Mutating an antibody Fv against TusB

The target was TusB, a sulfurtransferase complex subunit from an Oceanospirillaceae bacterium. The site combined an acidic loop, a neighboring loop bearing lysine and histidine, and a partly hydrophobic surface of strands and helix.

Target sequence: MLHILQTHLSQADLARLLELAQEDDAIVLMDDGVYNQNQLTKPHCSIYVMQSHNEMRGLAAKQFTKPLDMAGLVQLTTNHTNSVSW

Starting Fv: VH: QVQLVQSGAEVKETGESLNISCKVSGNSDDAVIVSWVRQMPGNGLEWMGRIYLDDSLTNYRPSFQGHVTISADKSTSTAYLQWRSLKASDTAMYYCARRLVIRLNPLQPSNVLGIWGQGTMVTVSS VL: EIVMTQSPLTLPVTPGAPASISCRSSQSVLDVFGNSLLDWYLQKPGQSPQLLIYLASKRFSGVPDRFSGSGSGTDFTLKISRVEAEDVGVYYCMQRGRYRDFGQGTRLEIK

The predicted pose of the binder on its target:
């Protein structure tokens, strides 16, 4: 499952996401969704952050995240049949 | 070197409680996730559920939900499998297994049950 | 839950001969990169299970190259090109999804 976060979630919604996310899932943080990094720790699955969206907001990447560019995003979304936007 | 060391064999009677443990040792940058797997005598492997040691979030196979409790103590890096009232059908070998992350490239992790404990034999007499 | 069906359940093999084990899943499960979330395990007599193959076809570290996995969708195969005495044990396929669903196991025996 690919979980796409485009907004800064409430604490309750983020907790629900973390309960649903499985080890082989991925979370993509993009747009204002990059602000969710501050509430994420050793996560249940891989977390990807759109690098340019961090940079535009003056955010430093967290060590547990992987930077993603547009080519990487296309790769993730093209190869995946199960995605959820938040 | 990551290791999983389980508590020793148990011989119990029907109706007794039991708590068996799985201690995770060794360093890892990845979140520690422990699964419990049952193997009844002469039978195959059955995944029972898992726990995320950092926040104690658990996921159970539906057939085990309510029949056992999976818990953890983060400070000792130990996972537990617990019964309030044992049944004869709980007689089995119980393994713990830790999620191992295999990184195929910077973007492609894969999560496998790659590290296994030695097993805990539980025998329940009626 | 995903039902995993292995065949055969018992596989007697002459030493040095090839072996093939079939695994069928009730549904297909993929990772975010499109790889089949299907792993193979060996449990040798008296031992804990050990990983052989992950993502249907990738050998785990230290696994001899006589072991190979193939398949996609719902049909998967484990092959051993030349069976050795140390290969005796029970082979399990496992589907990774919401749960971890093992097949019934295939007991490989040397004749």

Every structure and outcome here was computed, and nothing was measured. Numbering runs sequentially along each chain, with antibody residues marked heavy or light.

In the starting model, heavy R50, light R96 and light R100 formed salt bridges to the target's acidic pair, E23 and D24. Heavy CDR1 and CDR2 lay against target K42 and H44, while light CDR1 covered target A26 and L76. Each design was compared with its parent, the best sequence up to that point.

The first design, heavy A31->D, replaced an alanine resting against target K42. Predicted affinity decreased sharply, and no reliable bound arrangement emerged. Aspartate beside lysine looks attractive, but a snug position may have left it too little room or water.

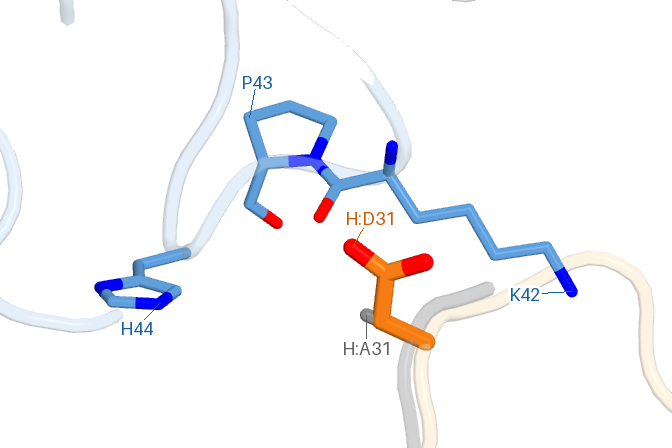
Heavy A31->D overlaid on the parent's pose, with the old side chain gray, the new one orange, and target K42, P43 and H44 blue. Throughout, dashed lines are the polar contacts of just the one model drawn; the text counts only contacts that most of the models share.

Light L37->M/R100->E changed a leucine touching target D24 and an arginine bridging to both E23 and D24. This design ranked far lower and had no trustworthy pose. Placing a carboxylate beside two others probably caused repulsion, although the methionine's effect could not be separated.

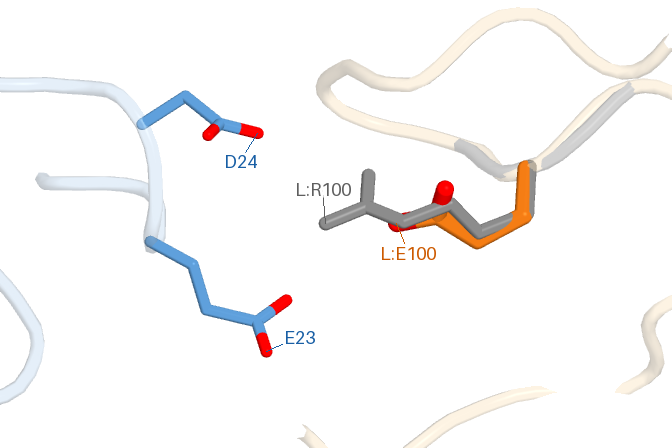
Light R100->E on the parent's pose, beside target E23 and D24.

Heavy N111->Y replaced an asparagine that hydrogen bonded to the backbone of target E23 and to D24. The mutation was predicted to diminish binding greatly. The complex became uncertain, plausibly because a large ring could not reproduce the compact amide's bonding geometry.

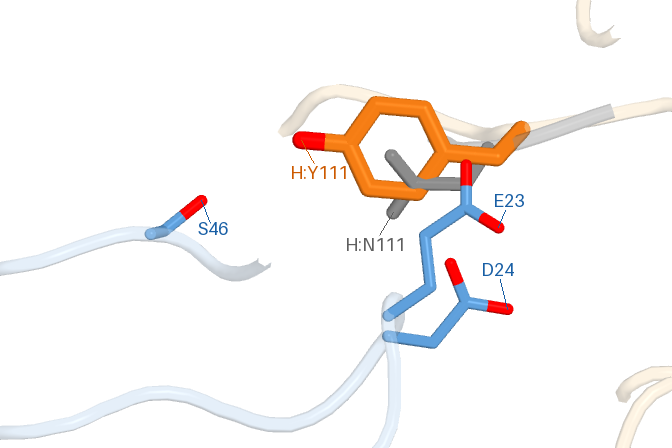
Heavy N111->Y with target E23, D24 and S46.

In heavy Y52->E/light V32->I, the original tyrosine lay against target H44, and the valine against A26, L76 and H80. The pair scored far below the parent, without a dependable placement. Either extra negative charge near the acidic loop or crowding by isoleucine could have been responsible.

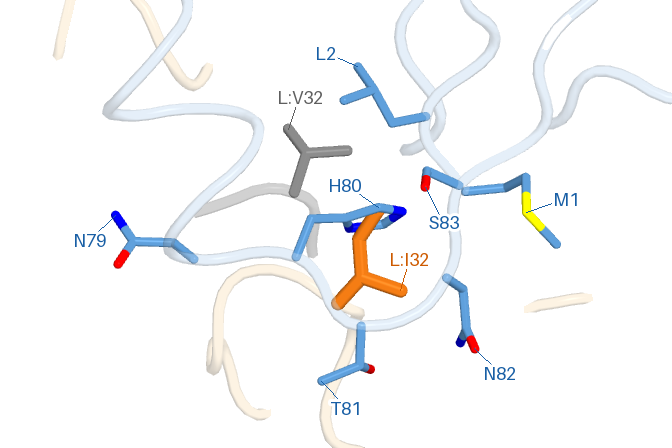
Light V32->I on the parent's pose, near target M1, L2, N79 and H80.

Heavy D54->E/P106->Q altered an aspartate contacting target K42 and a proline that only grazed K66. Predicted affinity decreased steeply, and the binding mode was unresolved. Those modest contacts explained little, though the proline may have helped shape heavy CDR3.

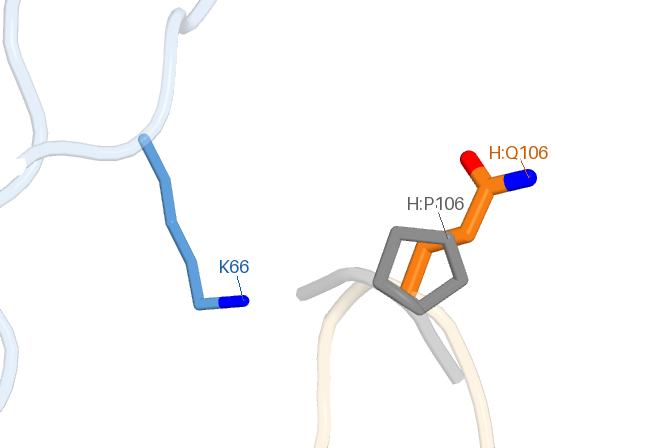
Heavy P106->Q on the parent's pose, near target K66.

Heavy I33->S/light R100->K changed an isoleucine lying against target E23 and the arginine paired with E23 and D24. The design ranked higher and became the parent. The serine hydrogen bonded to E23, while the lysine made only marginal contact with it. Heavy Y52 also gained packing and a hydrogen bond with E23, and heavy R99 bonded to the backbone of target H44. This reorganized polar network may have outweighed the lost salt bridges, but neither mutation could be credited alone.

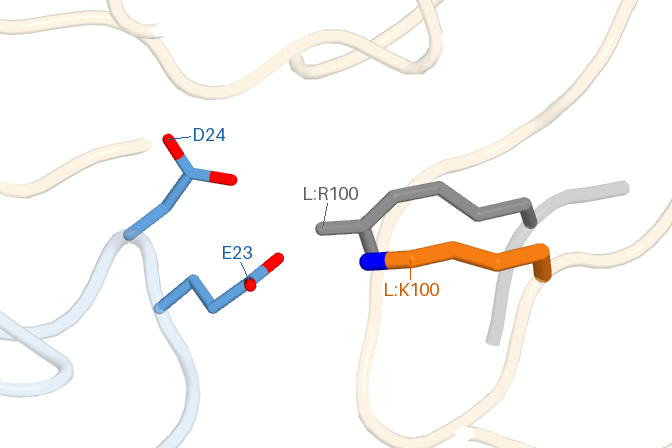
Light R100->K with target E23 and D24.

Heavy A31->Y/R99->Q replaced the alanine beside target K42 and an arginine that now held both E23, through a salt bridge, and the H44 backbone. It scored well below the new parent and could not be placed reliably. Lost charge pairing, excess bulk at heavy 31, or both were plausible causes.

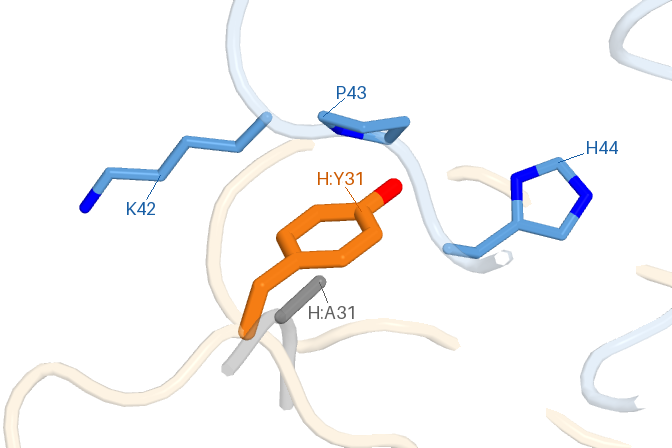
Heavy A31->Y with target K42, P43 and H44.

Two leucines changed in heavy L107->M/light L37->W. The heavy one made a backbone hydrogen bond to target Y48 and touched K66, and the light one touched D24. A large decrease in predicted affinity followed, with no convincing complex. Methionine could in principle keep a backbone bond, so crowding by tryptophan was a reasonable but untested suspect.

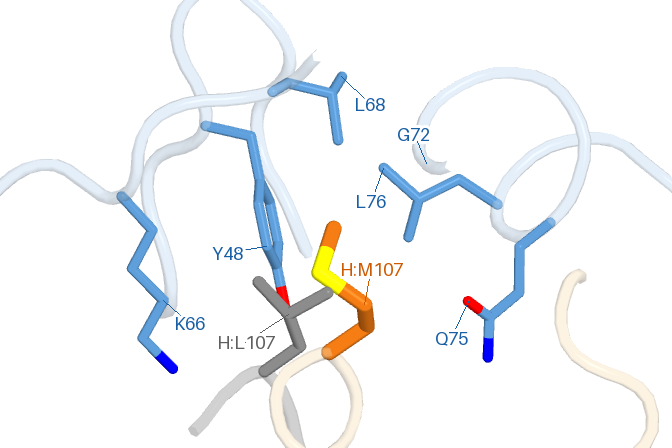
Heavy L107->M among target Y48, K66, L68, G72, Q75 and L76.

Heavy D29->L/Y52->H replaced an aspartate at the fringe of target K42 and the tyrosine that bonded to E23 and leaned on H44. This ranked much lower, leaving the pose in doubt. Histidine may have fallen short of E23, or leucine may have disturbed heavy CDR1.

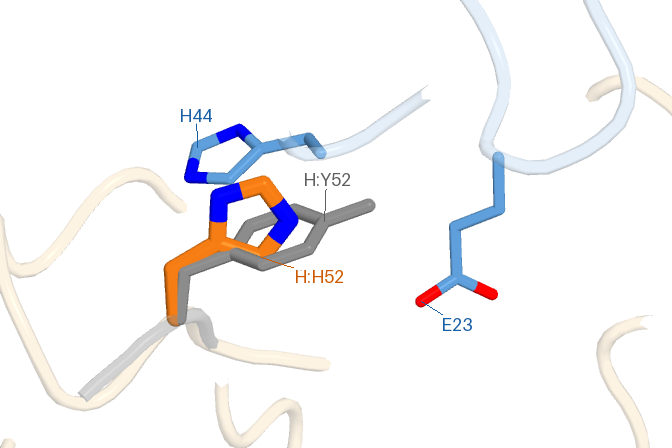
Heavy Y52->H on the parent's pose, with target E23 and H44.

Heavy D29->T/D54->G removed two aspartates, the first skimming target K42 and the second now hydrogen bonded to H44. Together they were predicted to diminish binding severely, and no clear interface formed. Losing that bond and some negative charge near the lysine may have mattered, as may glycine's flexibility.

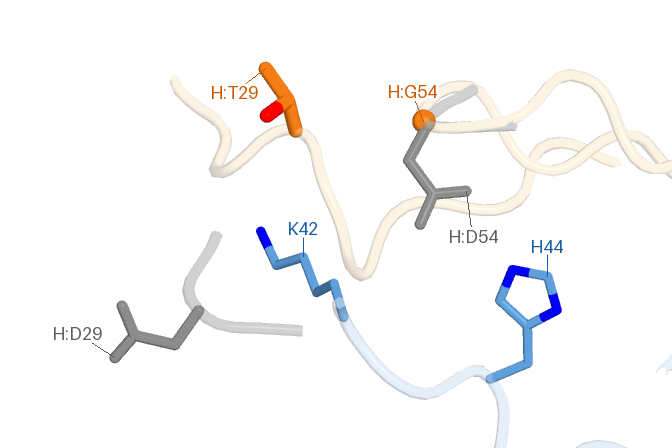
Heavy D29->T/D54->G on the parent's pose, with target K42 and H44.

Heavy S33->I/Y52->I removed two hydrogen bond donors to target E23, including the ring that also touched H44. Predicted affinity increased greatly, and this became the parent. The restored heavy I33 sat against E23, and heavy I52 against H44. Light K100 gained a salt bridge to target E23 and heavy N59 a hydrogen bond to Q22, although heavy D55 and L57 lost contacts with H44 and heavy R99 lost its packing against E23. Since one mutation was a reversion, the serine was evidently dispensable here. Removing the ring may have let the loops settle differently, but the two effects were not isolated.

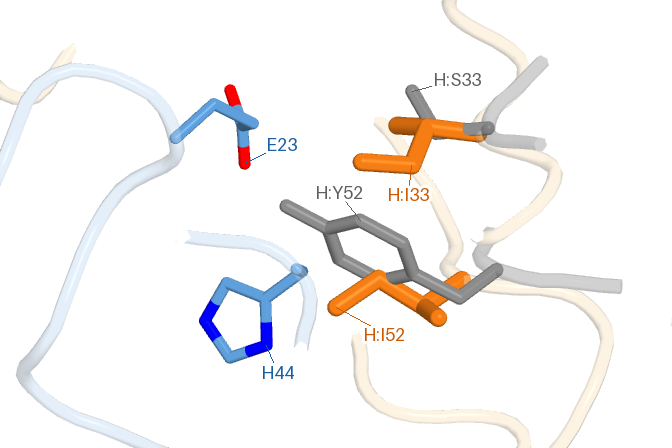
Heavy S33->I/Y52->I with target E23 and H44.

Heavy L57->F/light R96->Y put aromatics in place of a leucine touching target L18 and E19 and an arginine paired with D24. The result fell far below the parent in rank and lacked a credible pose. Tyrosine could not replace the salt bridge, a likely cost, and phenylalanine may also have crowded the target helix.

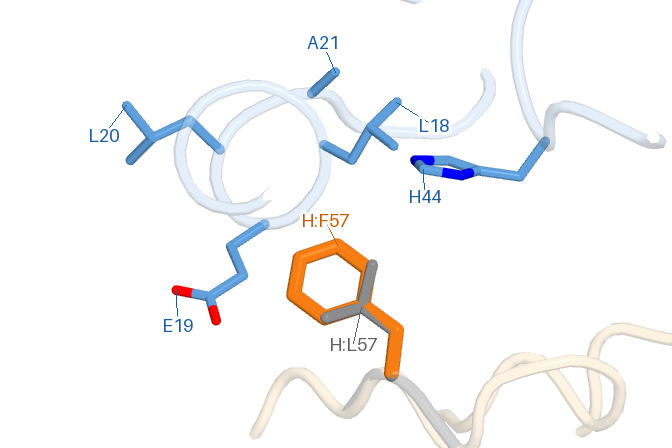
Heavy L57->F on the parent's pose, near target L18, E19, L20, A21 and H44.

Heavy D54->Y/L57->N changed an aspartate that now just brushed target K42, along with the same leucine on L18 and E19. Predicted affinity decreased heavily, with no settled orientation. Asparagine may have given up useful nonpolar contact, while tyrosine added bulk and removed charge near the lysine.

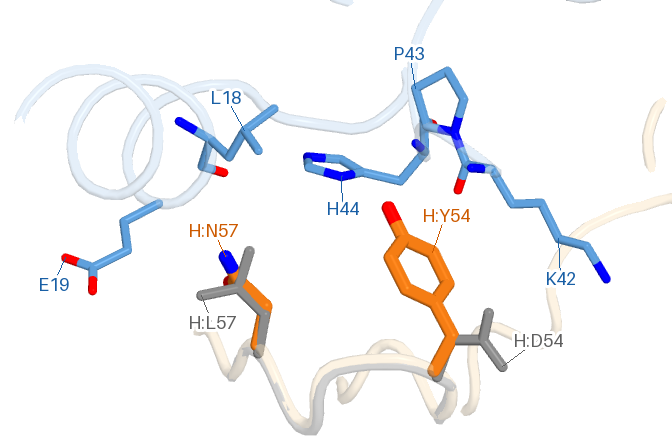
Heavy D54->Y/L57->N on the parent's pose, with target L18, E19, K42, P43 and H44.

Light V32->I/R98->Y replaced the valine nestled against target A26, L76 and H80 and an arginine scarcely reaching Q22. It ranked far lower, and its contacts could not be assigned with confidence. Both designs containing light I32 had now fared badly, which suggested a tight fit there, but each carried a second mutation.

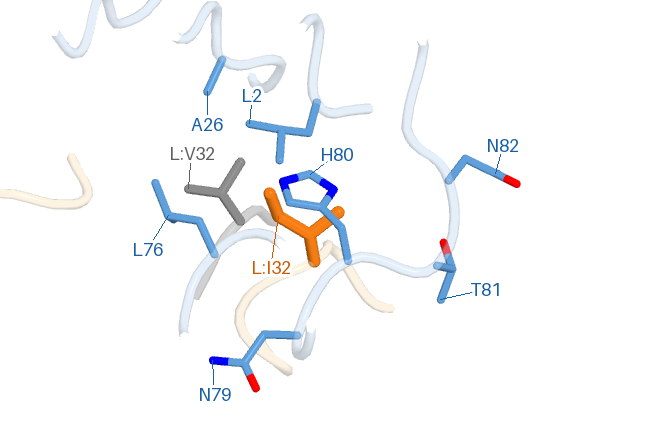
Light V32->I on the parent's pose, near target L2, A26, L76 and H80.

Heavy I52->N exchanged the isoleucine against target H44 for a polar residue of similar size. It was predicted to boost binding and was carried forward. The asparagine hydrogen bonded to the backbone of target K42. Heavy D29 gained a backbone hydrogen bond to K42, heavy D54 closed against that lysine, and heavy L107 against target Y48. These gains apparently outweighed the loss of hydrogen bonds from heavy R50 and N59 to target Q22, and of heavy L57's contact with E19. As the only mutation, asparagine earned the credit, perhaps by staying compact while adding a polar anchor.

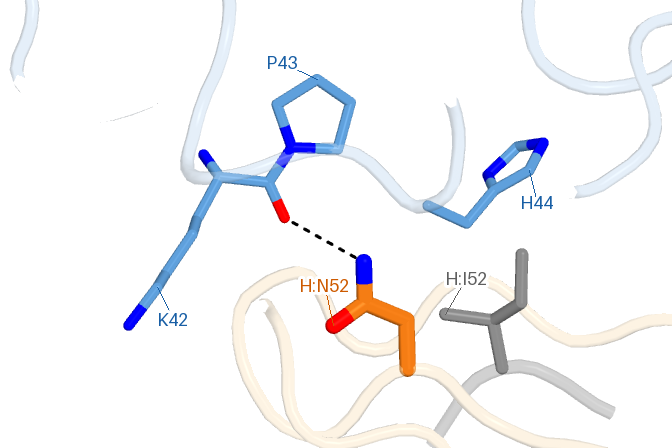
Heavy I52->N with target K42, P43 and H44.

Heavy D30->E/light R59->E changed an aspartate in glancing contact with target K42 and an arginine with no consistent target partner. Predicted affinity was essentially unchanged, so the parent stayed. The heavy glutamate still only grazed K42 and the light one found no steady contact, which probably explained why even a charge reversal was tolerated.

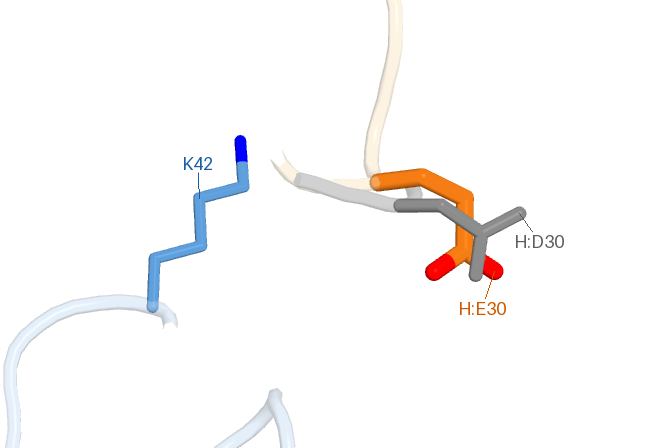
Heavy D30->E beside target K42.

The best design overall was the one produced by heavy I52->N. It ranked far above the start and had a confidently modelled interface, yet its net mutations were only heavy Y52->N/light R100->K.

Final Fv: VH: QVQLVQSGAEVKETGESLNISCKVSGNSDDAVIVSWVRQMPGNGLEWMGRINLDDSLTNYRPSFQGHVTISADKSTSTAYLQWRSLKASDTAMYYCARRLVIRLNPLQPSNVLGIWGQGTMVTVSS VL: EIVMTQSPLTLPVTPGAPASISCRSSQSVLDVFGNSLLDWYLQKPGQSPQLLIYLASKRFSGVPDRFSGSGSGTDFTLKISRVEAEDVGVYYCMQRGRYKDFGQGTRLEIK

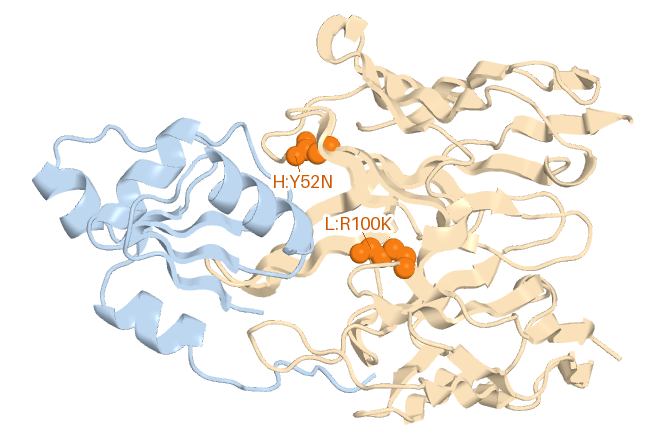
The final complex, with TusB pale blue, the Fv pale orange, and the side chains of heavy Y52->N/light R100->K as orange spheres.

The predictions favored a binder that surrounded target E23 and D24 with positive charge and well-placed hydrogen bonds. Heavy R50 and light K100 paired with E23, light R96 paired with D24, and the small amide of heavy N111 sat against both. At the target's K42 to H44 loop, they favored backbone recognition by a compact polar residue at heavy 52 and arginine at heavy 99, with alanine at heavy 31. Nonpolar side chains completed the interface: heavy I33 on target H44, heavy L57 on L18, heavy L107 on Y48 and G72, light V32 on M1, L2 and A26, light F33 on L76, and light L37 on D24.

The clearest things to avoid, judged from single mutations, were aspartate at heavy 31 and tyrosine at heavy 111. The paired mutations argued more tentatively against removing positive charge around the acidic loop, enlarging light 32 or 37, and replacing heavy D29, D54 or L57.